# Mutational analysis of a minibinder against a Vibrio enamine/imine deaminase

The target was an enamine/imine deaminase from Vibrio.

Target sequence: MKLTSSKRAPKAVGPYSHAAILSKTLCVSGQLPLDPKTMHMVSEDAAEQAKQCLKNGLAIVEDAGGTKARIARVGVYVTDMTDFDRINGVYEAFFGSHKPARLCVAVAALPLAAKVEMEFIADLS

Starting minibinder sequence: GELRVTVYRTEDSATYDFELDGRRWALMIIRWDDEREGYTEYTITLYRFEDGRWRSLARQTIRVRN

Computed backbone of the complex, before any changes:
Amino acid sequence: MKLTSSKRAPKAVGPYSHAAILSKTLCVSGQLPLDPKTMHMVSEDAAEQAKQCLKNGLAIVEDAGGTKARIARVGVYVTDMTDFDRINGVYEAFFGSHKPARLCVAVAALPLAAKVEMEFIADLS
Amino acid sequence: GELRVTVYRTEDSATYDFELDGRRWALMIIRWDDEREGYTEYTITLYRFEDGRWRSLARQTIRVRN
Repeated sequence: MKLTSSKRAPKAVGPYSHAAILSKTLCVSGQLPLDPKTMHMVSEDAAEQAKQCLKNGLAIVEDAGGTKARIARVGVYVTDMTDFDRINGVYEAFFGSHKPARLCVAVAALPLAAKVEMEFIADLS
Repeated sequence: GELRVTVYRTEDSATYDFELDGRRWALMIIRWDDEREGYTEYTITLYRFEDGRWRSLARQTIRVRN
């Protein structure tokens, strides 16, 4: 097993890594919608937050040797399901014809009062 | 009257949230920077809030030569 990170994603701020590689499977930690340079929330808007979560996750996948088309599963965590349709619109535009397995659920809260968090699994083979 | 618009903006996206004719709308524009040579790709989506949900009314992807 190998732990890995990306300079193009927000730095880890706790007892976790950006990602772990198990054989040829990449498991990416939950991504908050932070700007990786400033470490600030990019927007109060949930759909804008979803875009940044996707960007951050993709950066980690690419730096580990994967691609967007090899993302196999995405976990989408929201704090308000009335945001879902706009979040989903961003998500659909991001992936295009690629359709990873997906979980989407509402949770009571996310770190830093985020409205969206996403986690990823990618196939590196 | 004057149309009031709330704007949410990042480096590569903007969302325009407004009310018109008693309805709440959102227009989102995203610039995609990855994996395109010679083109910049944009996604433009118009939403209207209806029955407790945002309904996507239109989405268009535009490619602009660099």

All structures were computed, and the effect of each mutation was inferred from a predicted interface rather than measured.

## The central strands and their flanking loops

Trial 1 combined M28A, W32L and R59H and was predicted to diminish binding. In the starting design, M28 lay against target A47, E48 and V90, W32 rested on A93 and F94, and R59 formed a salt bridge with E92 and a hydrogen bond to the G89 backbone. The variant could not be placed reliably. Smaller nonpolar side chains and the loss of a positive charge may all have contributed.

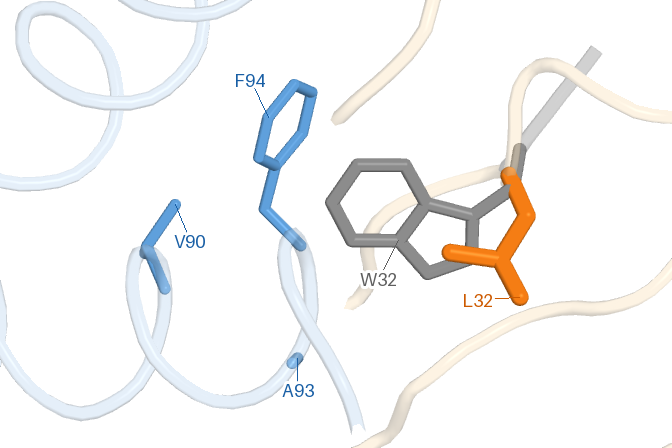
W32L near target V90, A93 and F94, with the variant laid onto the earlier pose (old side chain gray, new orange, target residues blue). Only one of the repeated predictions is pictured each time, with dashes for its possible hydrogen bonds; a bond that most other predictions lack is treated as absent in the text.

In trial 2, Y47W was expected to enhance affinity. Both rings packed against target R86 from the binder's fourth strand, but the broader indole probably covered more of the arginine. Elsewhere, binder S13 exchanged its packing on target K51 for a hydrogen bond. This variant became the parent sequence.

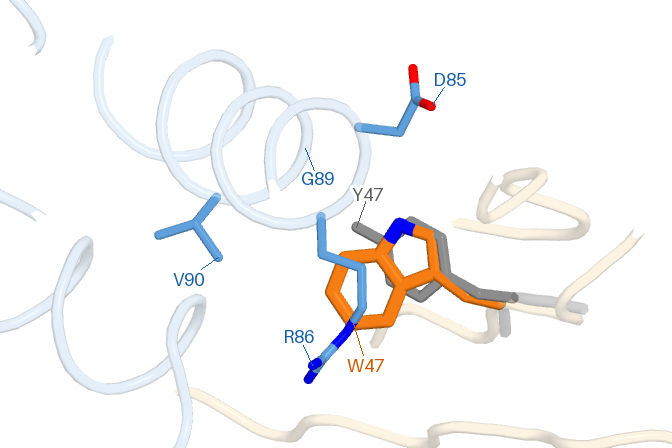
Y47W beside target D85, R86, G89 and V90.

Trial 3 introduced D12E, G52P and R53Y and scored far below the parent sequence, which was kept. These loop and strand positions included D12, paired with target K51 and K55, and R53, paired with target D85. No dependable pose emerged. Tyrosine could not supply arginine's charge, and proline may have strained the loop at position 52.

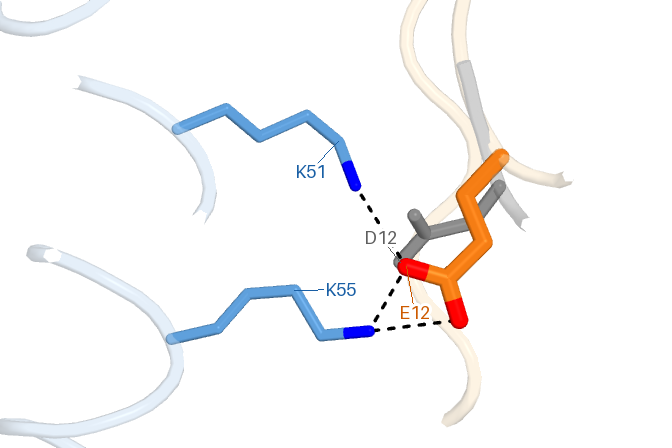
D12E with target K51 and K55.

The pair A14V and M28D, in trial 4, was expected to give a weaker binder. Position 14 only grazed target E48 with either residue. Aspartate at position 28 gave up methionine's packing on target A47, E48 and V90, reaching a salt bridge with R86 but lying near the like-charged D45. The new ion pair apparently did not repay the lost nonpolar contact.

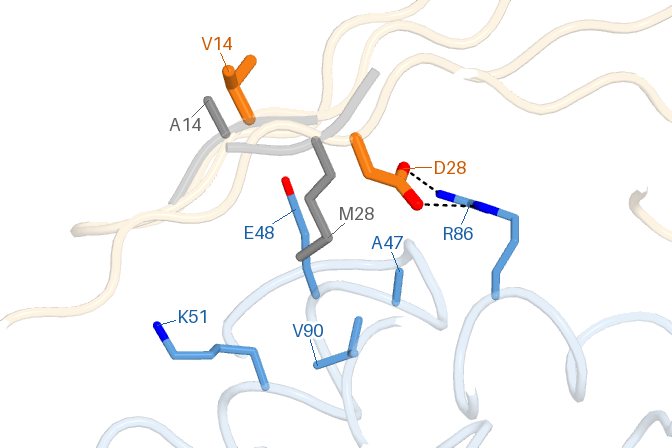
M28D and A14V among target A47, E48, K51, R86 and V90.

## The second strand and the aromatic contacts

In trial 5, S13A was predicted to bind far more weakly. The serine, on the binder's second strand, had hydrogen-bonded to target E48 and K51, whereas alanine merely rested on E48. Binder T10 also lost its bond to K51, suggesting that the hydroxyl helped organize a small polar network in this sequence.

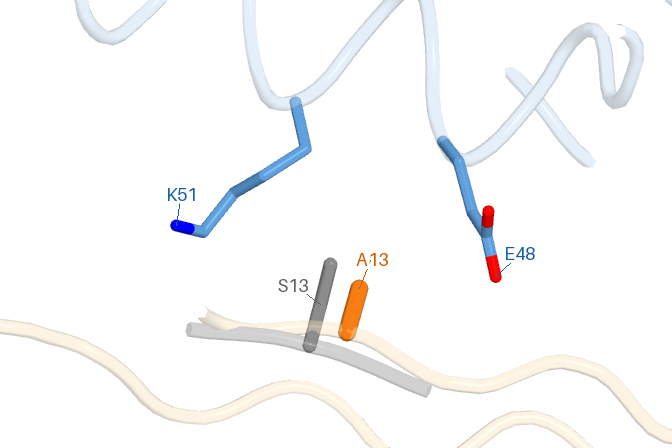
S13A next to target E48 and K51.

Trial 6, comprising R9K, R36D and W47Y, was expected to reduce affinity sharply and left the binding position uncertain. Binder R9 had only brushed target V42, but R36 had formed a salt bridge with E62, which aspartate would tend to repel. Restoring tyrosine against target R86 also undid the gain of trial 2, although that ring had been tolerated in the starting design.

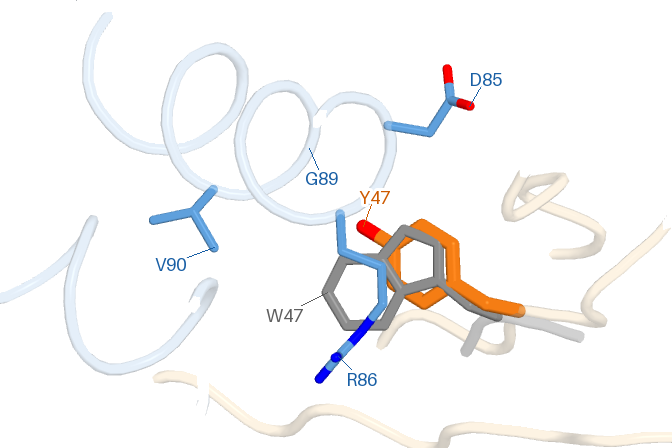
W47Y beside target D85, R86, G89 and V90.

When trial 7 paired S13A with A14V, predicted binding was essentially unchanged, and the parent sequence stayed. Alanine again lacked the hydrogen bonds to target E48 and K51, and V14 hardly touched E48. Comparison with trial 5 implied that valine offset the loss, so the serine was not indispensable. The contacts did not explain this, though valine's preference for β-strands might.

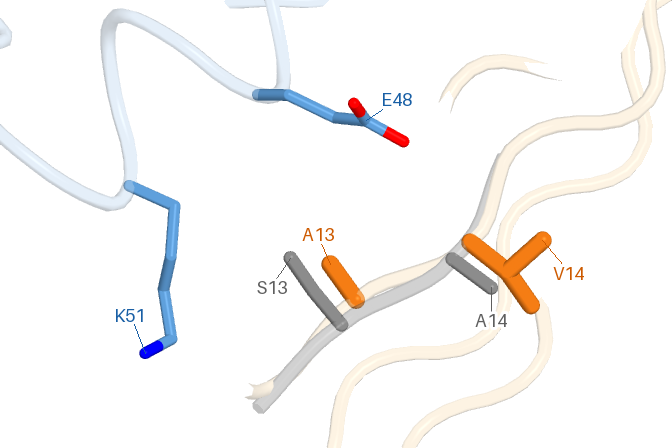
S13A and A14V near target E48 and K51.

W32F alone, in trial 8, scored far below the parent sequence. From the third strand, tryptophan had spanned target K51, A93 and F94, and with phenylalanine no convincing complex was found. An aromatic ring was evidently not enough, and the size of the indole probably mattered.

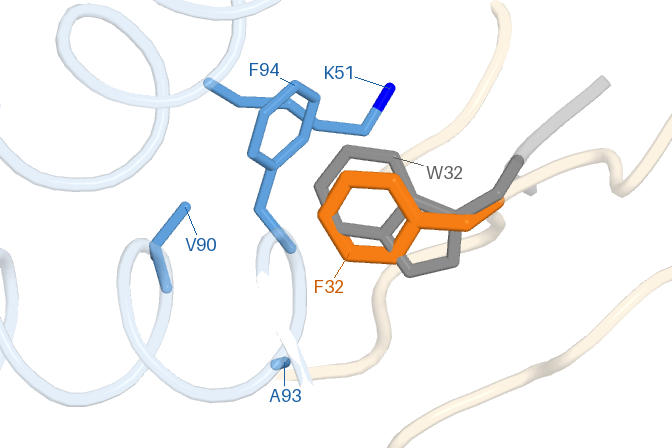
W32F among target K51, V90, A93 and F94.

## The surface around target E48 and K51

Trial 9 made Y8I and T15I and was expected to yield a much weaker binder, with no reliable pose. Binder Y8 had leaned on target D45, while T15 had hydrogen-bonded to E48 through both backbone and side chain. Isoleucine kept threonine's branching but lacked its hydroxyl, which probably suited this acidic patch poorly.

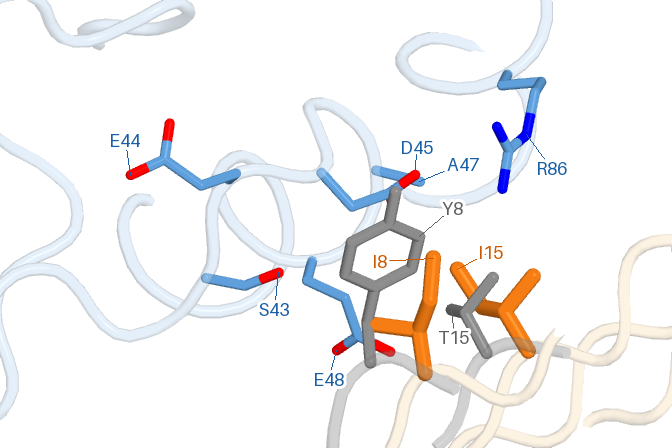
T15I and Y8I near target S43, E44, D45, A47, E48 and R86.

In trial 10, S13N with R36V was predicted to diminish binding greatly, and the binder's placement was unresolved. The longer asparagine may not have reproduced serine's bonds to target E48 and K51, and valine could not pair with target E62. Either change could have been responsible.

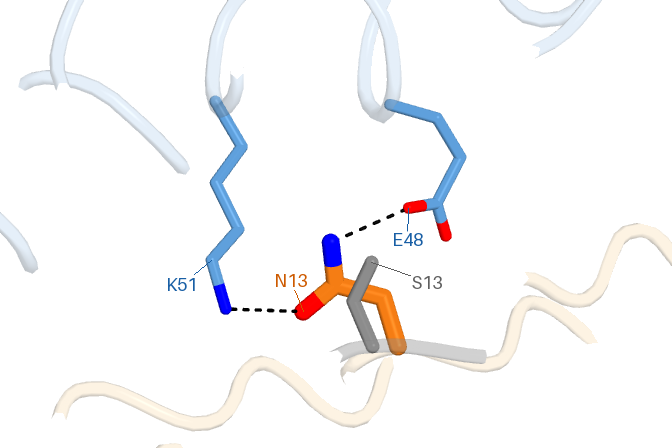
S13N next to target E48 and K51.

Trial 11 brought together T10N, A26D and R36E and scored far below the parent sequence. Binder N10 bonded to target E48, abandoning threonine's contacts with V42 and K51. D26 turned a marginal contact with target R86 into a salt bridge but sat near D45, and E36 lost the link to E62. Binder T15 also lost its hydrogen bonds to E48. As in trial 4, an acid between target D45 and R86 accompanied a predicted loss.

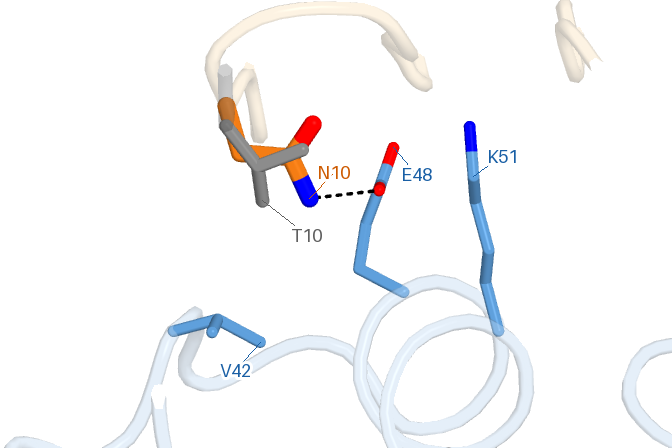
T10N with target V42, E48 and K51.

A14M and I30V, in trial 12, were expected to reduce affinity substantially and gave no trustworthy pose. Binder A14 had scarcely reached target E48, whereas I30 had packed against K51 and V90. Valine may have left a gap there, though an effect of the methionine could not be excluded.

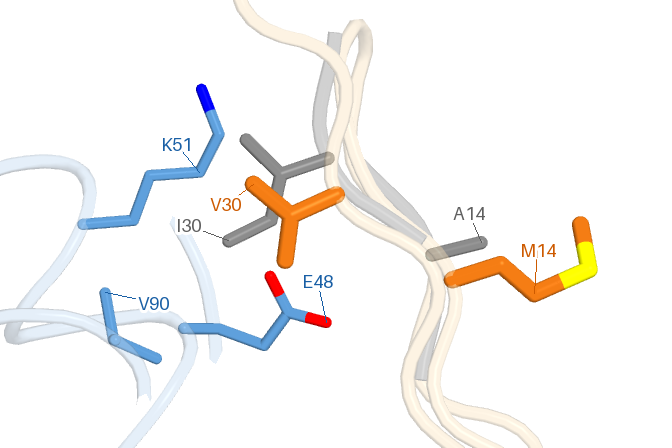
I30V and A14M near target E48, K51 and V90.

Trial 13 combined R9E, S13F and W47N and was predicted to bind more weakly. The binder shifted, with F13 settling on target A47, R86 and V90 and bonding to E48 through its backbone. Neither E9 nor N47 held a steady contact, and binder D12 lost its salt bridge to target K55. The phenyl ring found a nonpolar patch, but seemingly did not make up for the lost tryptophan packing on R86 and the disturbed polar contacts.

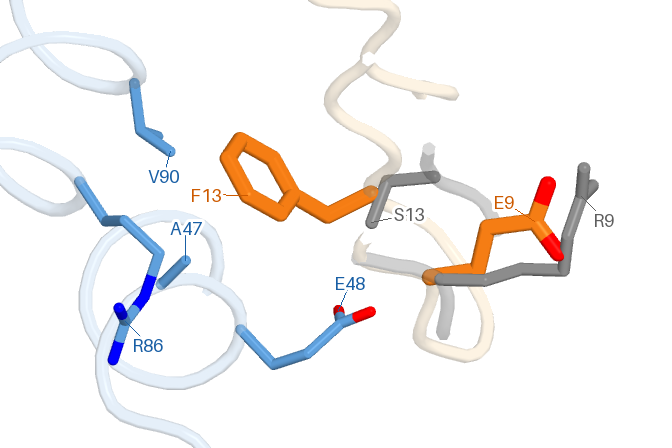
S13F and R9E with target A47, E48, R86 and V90, the old binder laid onto the new pose.

## The rim at target D45, D85 and E92

In trial 14, D17R, T43V and R55V together were predicted to boost binding. Binder D17 had made no lasting contact, whereas arginine reached target D45 to form a salt bridge, despite lying near R86. V43 touched target A93 more lightly than threonine had, and position 55 stayed clear of the target. The new ion pair was the most visible explanation, though it was not tested alone. All three mutations entered the parent sequence.

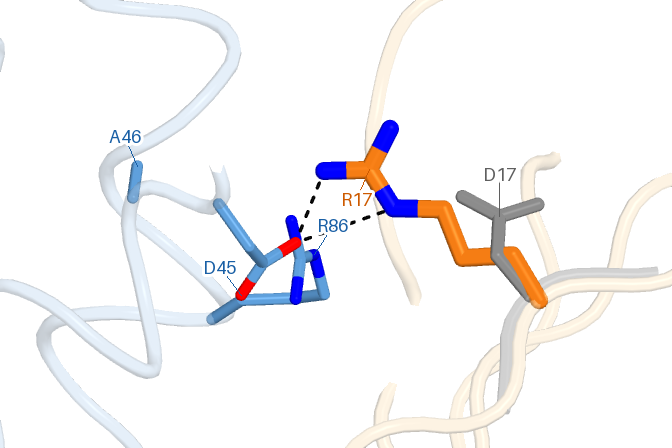
D17R beside target D45, A46 and R86.

Trial 15, with A26S and I44T, scored above the parent sequence and replaced it. Serine, like alanine, only skimmed target R86, and neither residue at binder position 44 engaged the target. Binder W54 gained a backbone hydrogen bond to target D85, so the benefit may have been indirect.

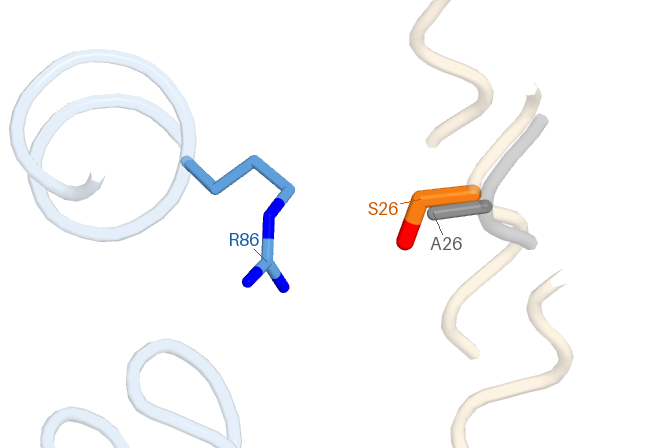
A26S near target R86.

W54T, in trial 16, was expected to be a far weaker binder and could not be positioned with confidence. This fifth-strand tryptophan had packed against target R86 while its backbone bonded to D85. Threonine could in principle keep the backbone bond, so the missing ring was the likelier cause.

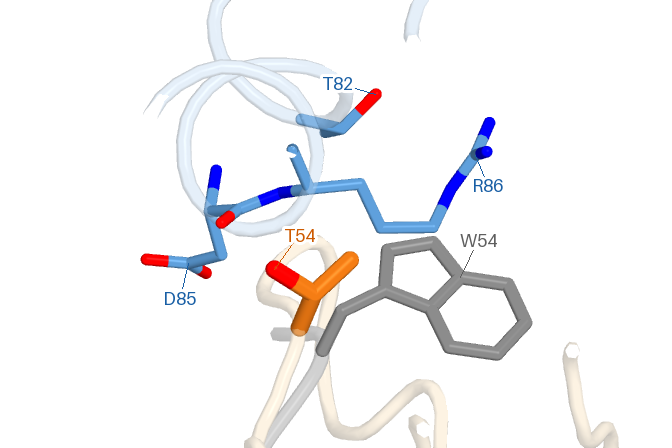
W54T near target T82, D85 and R86, with the variant laid onto the earlier pose.

Trial 17 introduced A14V, F49L and S56R, which were predicted to make the design bind more tightly and were carried forward. V14 kept alanine's backbone hydrogen bond to target E48, and position 49 remained out of contact. Binder R56 formed a salt bridge with target E92 that serine had not offered. That bridge and a more strand-favoring residue at position 14 could both have helped.

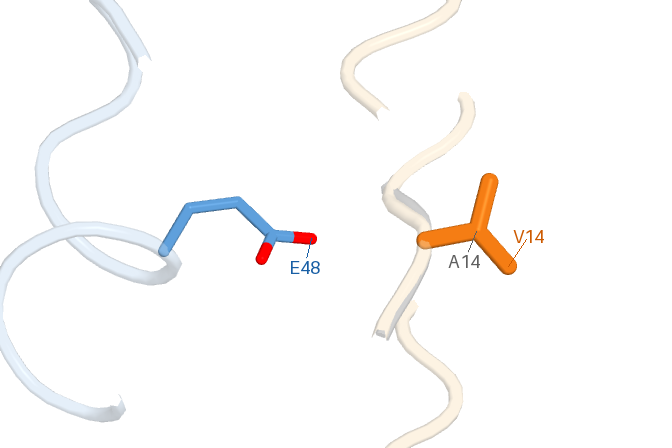
A14V against target E48.

## Requirements of the interface

The best design came from trial 17 and carried A14V, D17R, A26S, T43V, I44T, Y47W, F49L, R55V and S56R. It scored far above the starting design, and its interface was predicted with confidence.

Final sequence: GELRVTVYRTEDSVTYRFELDGRRWSLMIIRWDDEREGYTEYVTTLWRLEDGRWVRLARQTIRVRN

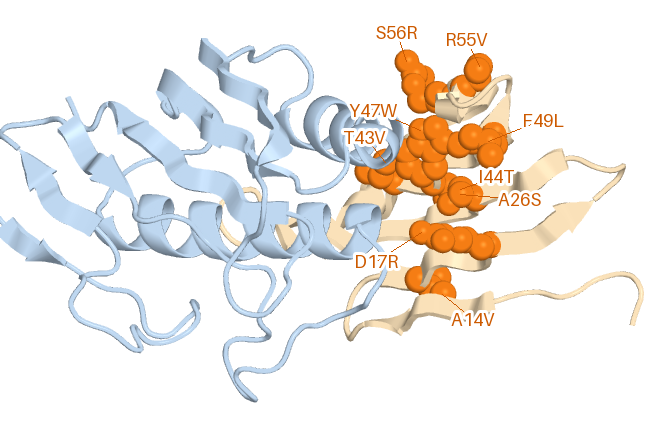
The final complex, with the target pale blue, the binder pale orange and side chains differing from the start as orange spheres.

The predictions favored large nonpolar side chains against the target's helices. The clearest evidence, from single mutations, was for tryptophan at binder position 32 against target K51 and F94, and at positions 47 and 54 against R86. Binder M28 and I30 covered target V90, although they were changed only in combination. Around target E48 and K51, the favored residues were small hydrogen-bonding ones at binder positions 10, 13 and 15, with valine at 14.

At the rim, the predictions favored complementary charges: binder D12 facing target K51 and K55, R17 facing D45, R53 facing D85, and R56 and R59 facing E92. Binder R36 was also retained near target E62, as every variant replacing it scored far lower, always alongside other mutations. The changes to avoid, on this computed evidence, were shrinking the tryptophans or the nonpolar center, removing the S13 hydroxyl without a compensating change, and placing an acid at position 26 or 28, where pairing with target R86 also meant approaching D45.